# Reading a minibinder interface against a Listeria VRR-NUC domain-containing protein

The target, a VRR-NUC domain-containing protein from Listeria: MKENDIENYLIREVKKRKGVCLKWVSPGNSGVPDRIVMNQKADFFIELKKPGEEPSPLQKFWIRKLTDLNKLVFVIDSKEGVDVFIRDVFSR

The starting minibinder, 94 residues long: SEEEEKAERESAEAVTFLQNMLQRLQIKLRAADSQEEKEKVYKEFLKKHPEIREIFKKLTKKNKKEFLKLYVKVIKRFFPDASDADIAAYFLSQ

Here is the predicted structure of the unmutated complex.
């Protein structure tokens, strides 16, 4: 399963629940998470990986930095990971 | 060495798992309506997920220290009267 397949699944599942799933590009800040998911409750930063692939050192820096700033950051590498995230974030 | 590289990869995978579990716990704690409910949610989450401690044991010494520092910082946001030491001890006792 490719990263793009997991990403498309995330986008679709968020849209079904009337959330926003936007690509995050920050020129000059390589390694920021791929997507920001938003709903009425909070913003969620999502790093997408191929199954079994780990974040790079630069991606890990941003994951830690954002967590230190009290942001919610997830690393998702499967459709199952998307399902868990959606259940936790869009329950009810 | 090849063994050292494998151990670092496994520790990195374990860090990613624990990072996600910390975020899932944080979501549940943010949803709790009272300090009493936060305590219940916290205790139940750790009890429901014994794999957190199992995976934590697989971290390198460096990654254990770094994860625990982040963990305490995050948890203290929900339990500001608890000491850093008490938060760490409770986690390690699970």
């Amino acid at each position: 399963m490719k990263e793009n397949d997991i990403e498309n699944y995330l986008i679709r599942e968020v849209k079904k629940r009337k959330g926003v799933c936007l690509k995050w590009v920050s020129p000059g800040n390589s390694g920021v998470p791929d997507r920001i998911v938003m709903n009425q409750k909070a913003d969620f930063f999502i790093e997408l990986k191929k199954p079994g692939e780990e974040p790079s050192p630069l991606q890990k820096f941003w994951i830690r930095k954002l967590t230190d700033l009290n942001k919610l950051v997830f690393v998702i590498d499967s459709k199952e990971g998307v399902d868990v995230f959606i259940r936790d974030v869009f329950s009810r | 060495s090849e063994e050292e590289e494998k151990a670092e990869r496994e520790s990195a995978e374990a860090v990613t798992f624990l990072q996600n579990m910390l975020q899932r716990l944080q979501i549940k704690l943010r949803a709790a309506d009272s300090q009493e409910e936060k305590e219940k949610v916290y205790k139940e989450f750790l009890k429901k997920h014994p794999e957190i401690r199992e995976i934590f044991k697989k971290l390198t010494k460096k990654n254990k220290k770094e994860f625990l520092k982040l963990y305490v910082k995050v948890i203290k946001r929900f339990f500001p009267d608890a000491s850093d030491a008490d938060i760490a001890a409770y986690f390690l006792s699970q």

The target site centres on a strand running from L72 to V75, which offers hydrophobic side chains and backbone groups for hydrogen bonding. Around it lie the target's loop residues E54 and N70, a helix bearing K60, I63, R64, T67 and D68, and another bearing V84, D88 and V89. Binder helix 1 lies along the strand, while binder helix 4 meets the target near T67 to N70.

Every structure here is predicted, and every verdict on binding comes from scoring those models rather than from measurement. Each step compares a variant with the parent, the best design so far. Edits are always in the binder.

## Step 1: Q23F

Problem: What happens when Q23F puts an aromatic ring in the middle of helix 1's binding face?

Solution: Predicted affinity decreases sharply. Binder Q23 hydrogen-bonds to the backbone of target V73 and rests against V73 and F74. Phenylalanine cannot form that bond, which may explain the loss, but the variant has no reliable bound model to inspect.

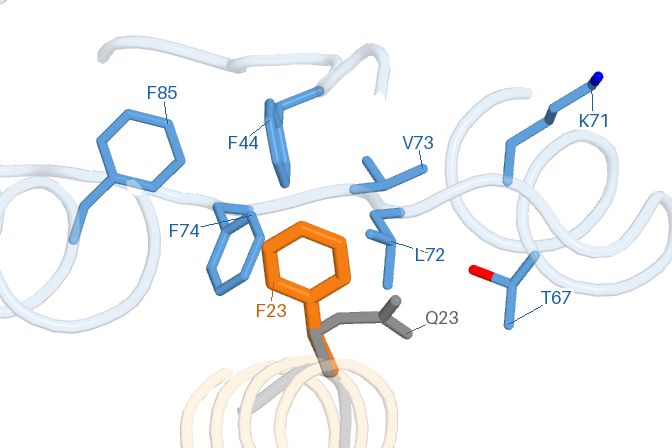
Q23F is laid onto the parent's pose near target L72, V73 and F74, with the old side chain gray, the new one orange and target residues blue. Dashes in these pictures mark polar contacts in a single prediction; a bond that most other predictions lack is treated as absent in the text.

## Step 2: Q19I

Problem: One turn earlier, Q19I trades an amide for a branched hydrocarbon. How does it fare?

Solution: It roughly ties with the parent, which stays. Isoleucine keeps the contact with target I63 but loses the hydrogen bond to T67. Binder E13 and T16 also lose their contacts with target E54, one repulsive and one a hydrogen bond, so the changes may offset each other.

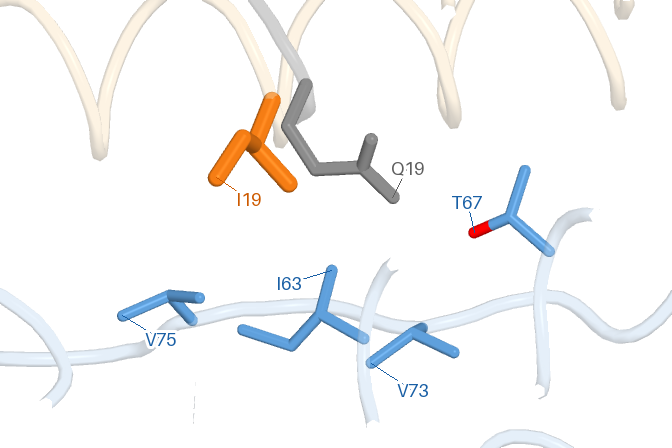
Q19I is shown with target I63, T67, V73 and V75.

## Step 3: N20M

Problem: How does helix 1 respond to the longer, nonpolar side chain of N20M?

Solution: The variant underperforms badly in silico. Binder N20 hydrogen-bonds to the backbone of target V75, whereas the methionine variant cannot be placed with confidence. A short amide probably suits this backbone group better than a flexible thioether.

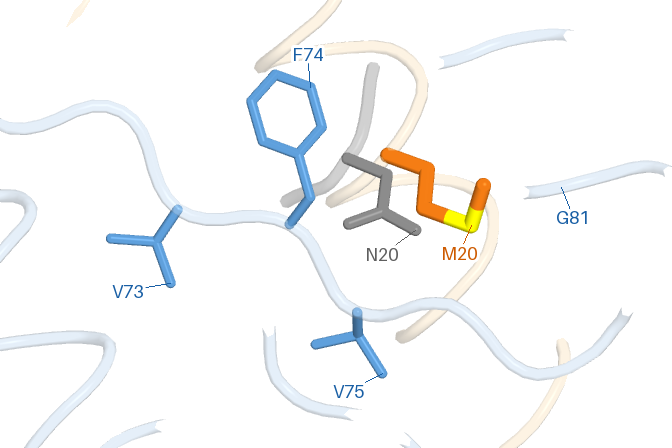
N20M appears beside target V73, F74 and V75.

## Step 4: Q26P

Problem: What follows when Q26P introduces proline farther along helix 1?

Solution: The result is inferior by the score. Both residues touch target L72, but neighbouring binder I27 loses contact with target F74. Proline lacks the backbone NH that a helix uses for hydrogen bonding, so local distortion is a plausible cause.

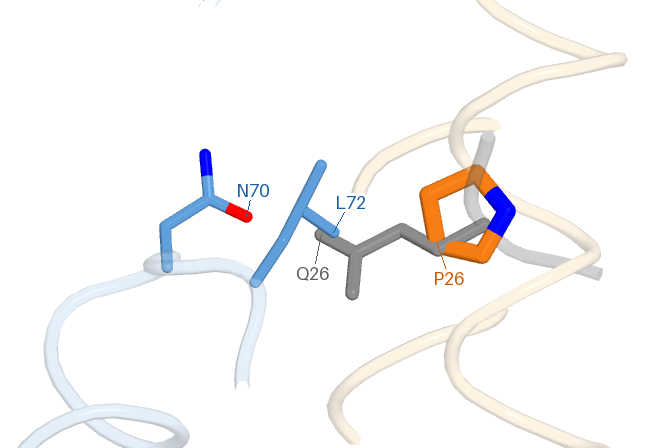
Q26P is drawn with target N70 and L72.

## Step 5: E13K

Problem: E13K reverses a charge early in helix 1. What does that do?

Solution: Predicted affinity increases, and E13K is carried forward. Binder E13 lies against target E54, placing two negative charges together. Lysine keeps the contact without forming a salt bridge, so relief of repulsion is the likely benefit. Elsewhere, close contact with target D88 shifts from binder I27 to R24.

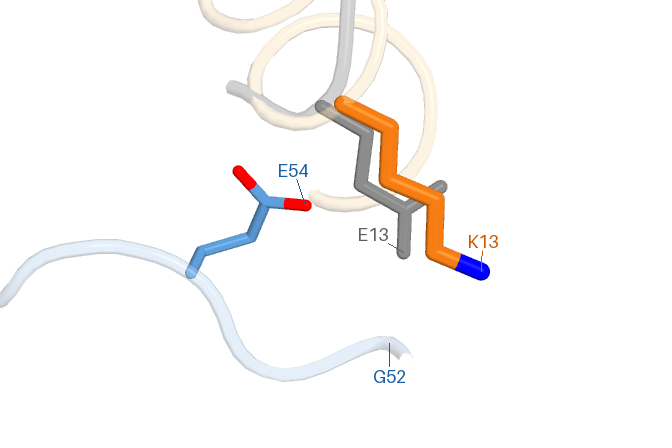
E13K is shown near target G52 and E54.

## Step 6: N20E

Problem: What if position 20 stays polar but becomes acidic, through N20E?

Solution: This variant is far inferior by the score. As with methionine, no dependable complex emerges. Glutamate is longer than asparagine and cannot donate a hydrogen bond, so both results suggest that the amide's bond to the target V75 backbone is an anchor.

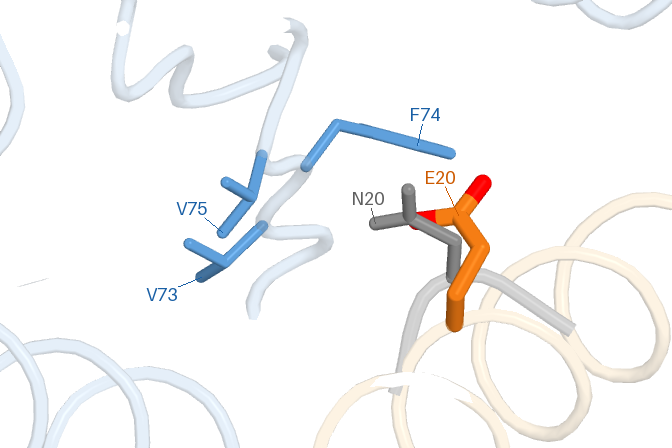
N20E appears with target V73, F74 and V75.

## Step 7: I27L

Problem: I27L moves a side-chain branch late in helix 1. Does the shape matter?

Solution: It does, and predicted affinity decreases. In this parent, binder I27 nestles against target F44, L72 and F74. Leucine instead meets target D88 and V89, apparently leaving the hydrophobic patch less well covered. Added contact between binder N20 and target V75 does not make up the difference.

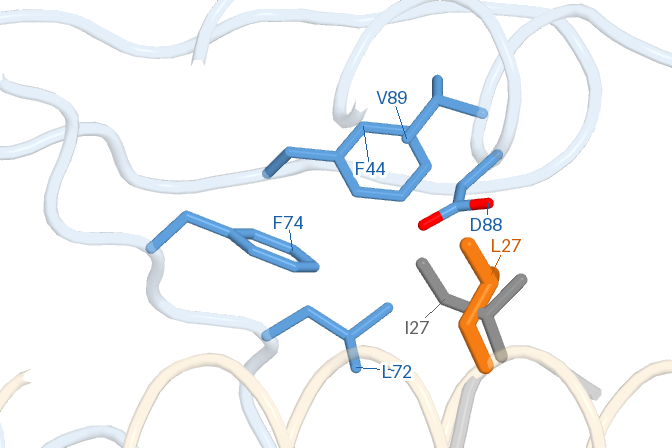
I27L is drawn among target F44, L72, F74, D88 and V89.

## Step 8: Q23T

Problem: How does Q23T, with its short hydroxyl-bearing side chain, compare with the parent?

Solution: It outperforms the parent in silico and is kept alongside E13K. Threonine preserves the hydrogen bond to the target V73 backbone and the contacts with V73 and F74, and adds L72. Binder R24 now reaches target F74, although binder Q19 loses a bond to the target V73 backbone. A compact polar residue may let helix and strand fit more snugly.

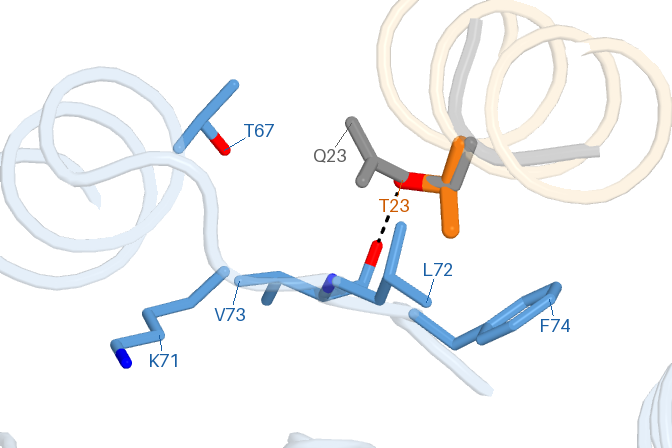
Q23T is shown beside target L72, V73 and F74.

## Step 9: K13R

Problem: K13R keeps the positive charge but spreads it over a guanidinium group. What changes?

Solution: Predicted affinity holds about level, so K13 stays. Arginine retains the contact with target E54 and adds a salt bridge, while binder R30 loses a hydrogen bond to target N70. Removing the original repulsion seems to matter more than forming an ion pair.

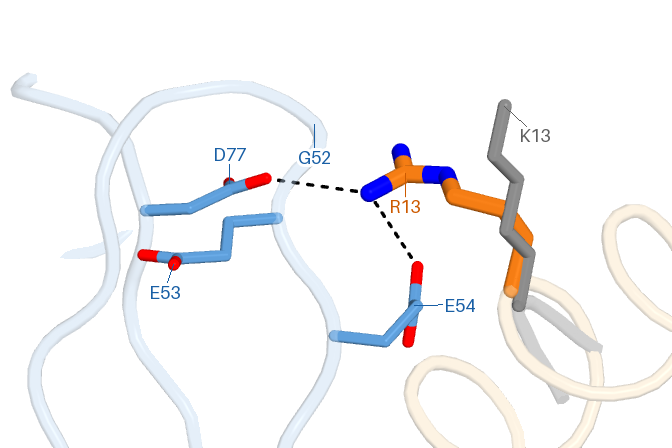
K13R appears with target G52, E53, E54 and D77.

## Step 10: T23L

Problem: What is the effect of making position 23 purely aliphatic with T23L?

Solution: A large decrease in predicted affinity follows. Leucine still touches target L72, V73 and F74, but the backbone hydrogen bond disappears. Binder K13 also loses target E54, and binder Q19 loses target I63 and T67, suggesting that the helix sits differently.

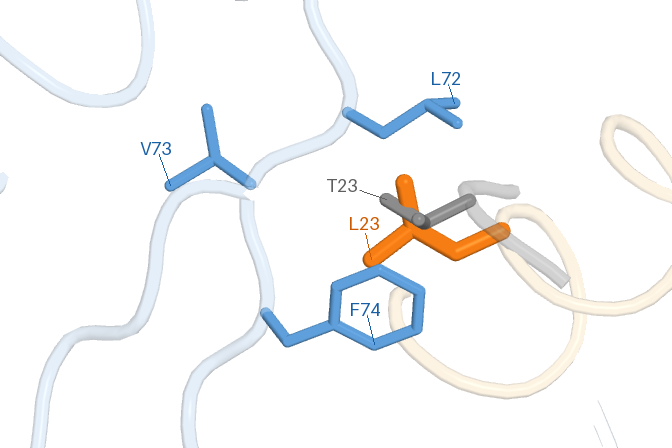
T23L is drawn against target L72, V73 and F74.

## Step 11: A12E

Problem: A12E adds an acid at the edge of helix 1's binding face. Where does it rank?

Solution: It is about equal by the score and is not kept. Binder A12 touches target E54, whereas glutamate reaches target K60 and forms a salt bridge. An ion pair at the rim may gain little over leaving both charges in water.

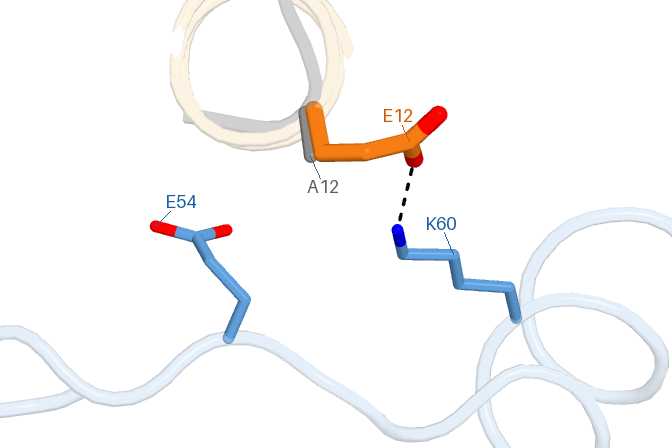
A12E is shown with target E54 and K60.

## Step 12: T23W

Problem: T23W supplies a large ring with an NH group. How does that combination do?

Solution: It underperforms in silico by a wide margin. Tryptophan keeps a hydrogen bond to the target V73 backbone and trades contact with L72 for T67. However, binder Q19 loses target I63 and T67, and binder R24 loses target F74. The bond alone is evidently not enough, probably because the bulky ring displaces its neighbours.

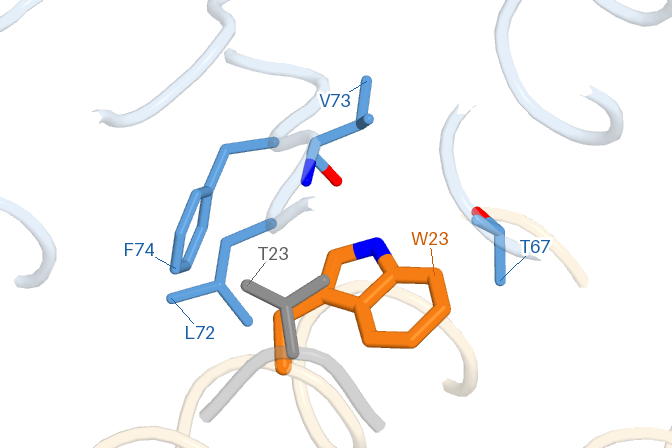
T23W appears among target T67, L72, V73 and F74.

## Step 13: L22Y

Problem: What does L22Y, a larger aromatic residue next door on helix 1, bring?

Solution: The variant is inferior by the score. Binder L22 only grazes target T67, while tyrosine makes fuller contact. Binder Q19 gains a bond to the target V73 backbone, and binder L70 meets target D68. These added contacts do not explain the decline.

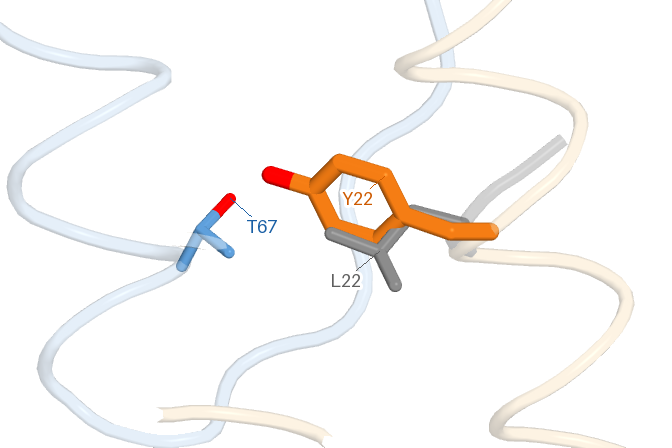
L22Y is drawn beside target T67.

## Step 14: R77E

Problem: On helix 4, R77E turns a positive charge negative. What is the result?

Solution: Predicted affinity decreases. Binder R77 hydrogen-bonds to target N70 and to the backbone of T67 and D68, while glutamate merely touches N70. An acid probably suits the carbonyls at this target helix end poorly. Binder R24 and R30 also loosen their contacts with target D88 and N70 respectively, although binder L70 gains target D68.

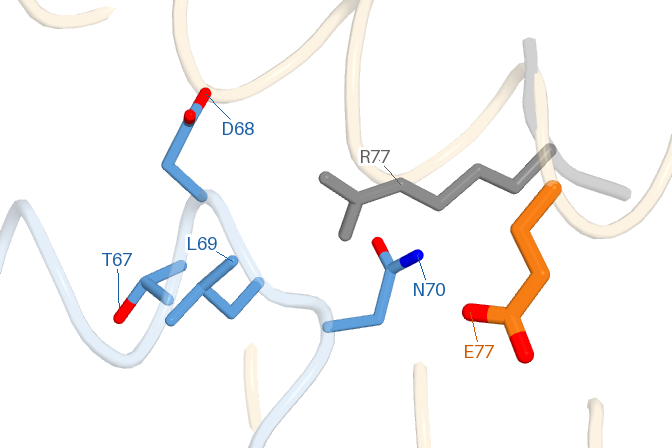
R77E is shown with target T67, D68, L69 and N70.

## Step 15: V15E

Problem: How does the design respond when V15E replaces a hydrophobic helix 1 residue with an acid?

Solution: It outperforms the parent in silico, and V15E joins E13K and Q23T. Valine has no consistent partner, but glutamate forms salt bridges with target K60 and R64. Binder E66 gives up its own bridge to target R64, while binder Q19 bonds to the target V73 backbone and binder L70 touches target D68. Matching this basic patch is the likely advantage.

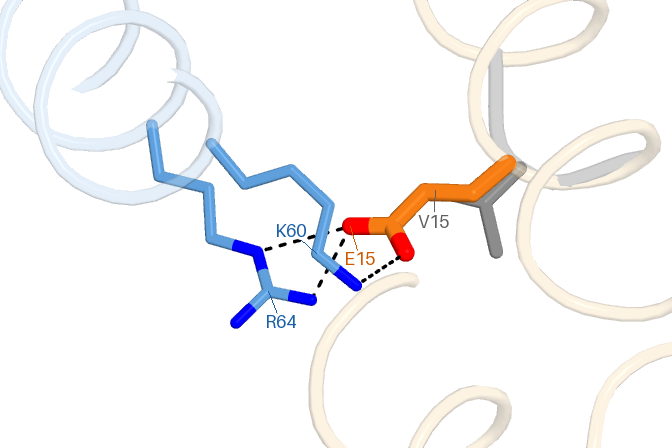
V15E appears with target K60 and R64.

## Step 16: R77H

Problem: What happens when R77H puts a shorter, mostly neutral ring on helix 4?

Solution: The variant matches the parent in silico, and R77 stays. Histidine loses the backbone bonds to target T67 and D68 but still hydrogen-bonds to N70, and binder E66 regains target R64. Set beside R77E, this suggests that the backbone bonds are dispensable, and that keeping the N70 bond or avoiding negative charge matters more.

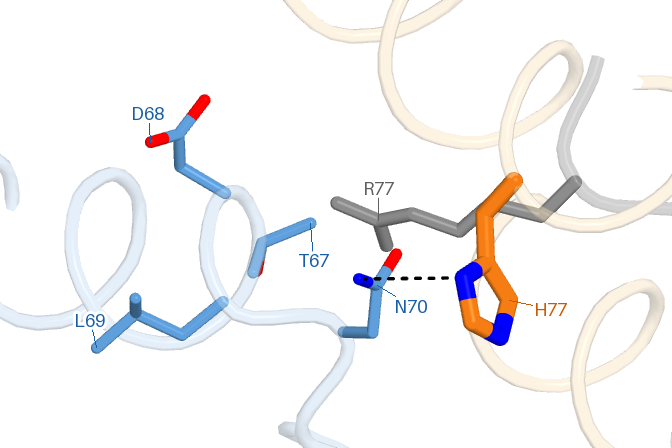
R77H is drawn near target T67, D68, L69 and N70.

## Step 17: I27V

Problem: I27V removes a carbon but keeps the branch next to the backbone. How does it compare?

Solution: Predicted affinity is essentially unchanged, so the parent keeps I27. Valine loses target F44 and F74, retains L72 and gains V89. Because leucine loses L72 as well and fares worse, that contact or the beta-branched shape may be what counts.

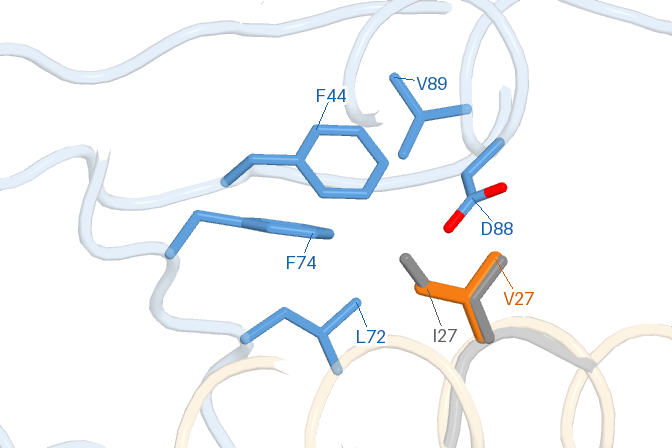
I27V is shown among target F44, L72, F74 and V89.

## Step 18: T23I

Problem: T23I keeps threonine's branching but replaces its hydroxyl with an ethyl group. What follows?

Solution: By the score, the variant is far inferior. Isoleucine still meets target L72, V73 and F74, but without the backbone hydrogen bond. Binder R24, I27 and L70 lose target F74, L72 and D68 respectively, although binder E66 regains target R64. Branching alone seems unable to replace the hydroxyl.

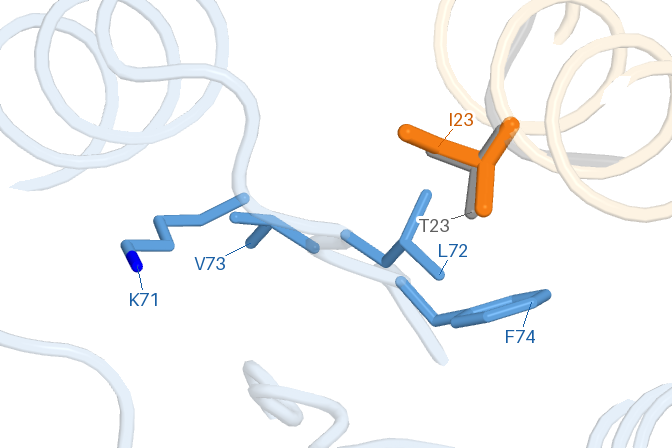
T23I appears beside target K71, L72, V73 and F74.

## Step 19: A12E

Problem: With E15 now a helical turn away in the binder, what does A12E do?

Solution: It again ties in silico, and A12 stays. Glutamate exchanges alanine's contact with target E54 for a salt bridge to K60. That bridge brings no clear predicted benefit with or without binder E15.

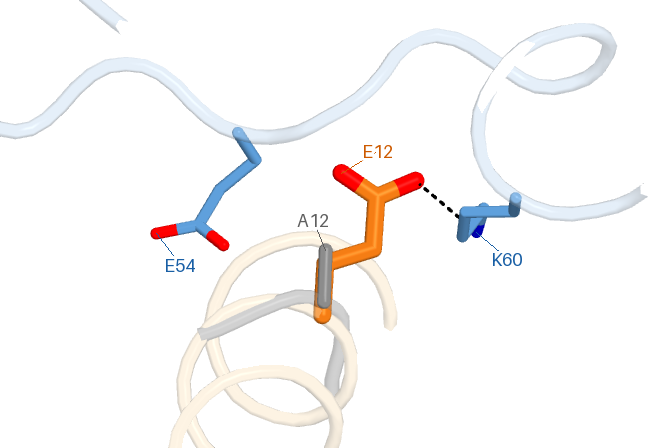
A12E is drawn with target E54 and K60.

## The design with E13K, V15E and Q23T

The best design of the series carries these three edits and far outperforms the start in silico, with a confidently modelled interface.

Its sequence: SEEEEKAERESAKAETFLQNMLTRLQIKLRAADSQEEKEKVYKEFLKKHPEIREIFKKLTKKNKKEFLKLYVKVIKRFFPDASDADIAAYFLSQ

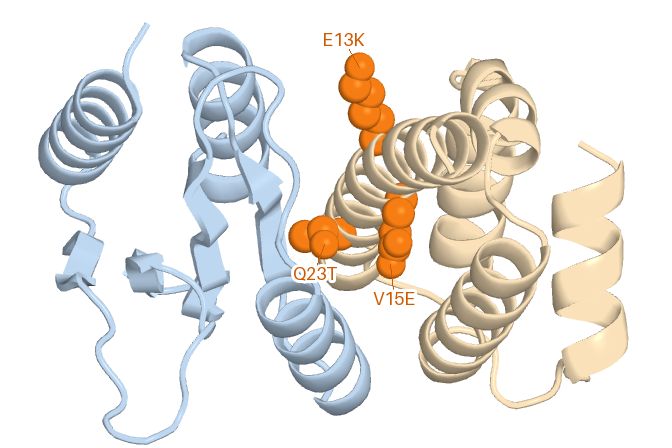
The whole complex shows the target in pale blue and the binder in pale orange, with the E13K, V15E and Q23T side chains as orange spheres.

## What this target wants from a binder

The predictions favor a helix that hydrogen-bonds to the target strand's backbone while covering its hydrophobic side chains. Binder positions 20 and 23 are the most sensitive of those tested: asparagine at 20 bonds to target V75, and a compact polar residue at 23, threonine in preference to glutamine, bonds to target V73. At binder position 27, isoleucine or valine maintains contact with target L72.

Around this core, the predictions favor matched charges: lysine or arginine at binder position 13 beside target E54, and glutamate at binder position 15 facing target K60 and R64. Binder position 77 accepts arginine or histidine, each bonding to target N70. An extra salt bridge from position 12 adds little, and position 19 tolerates isoleucine in the starting design.

The binder residues to avoid, by these predictions, are methionine or glutamate at 20, aromatic or larger aliphatic residues at 23, acids at 13 and 77, tyrosine at 22, proline at 26 and leucine at 27.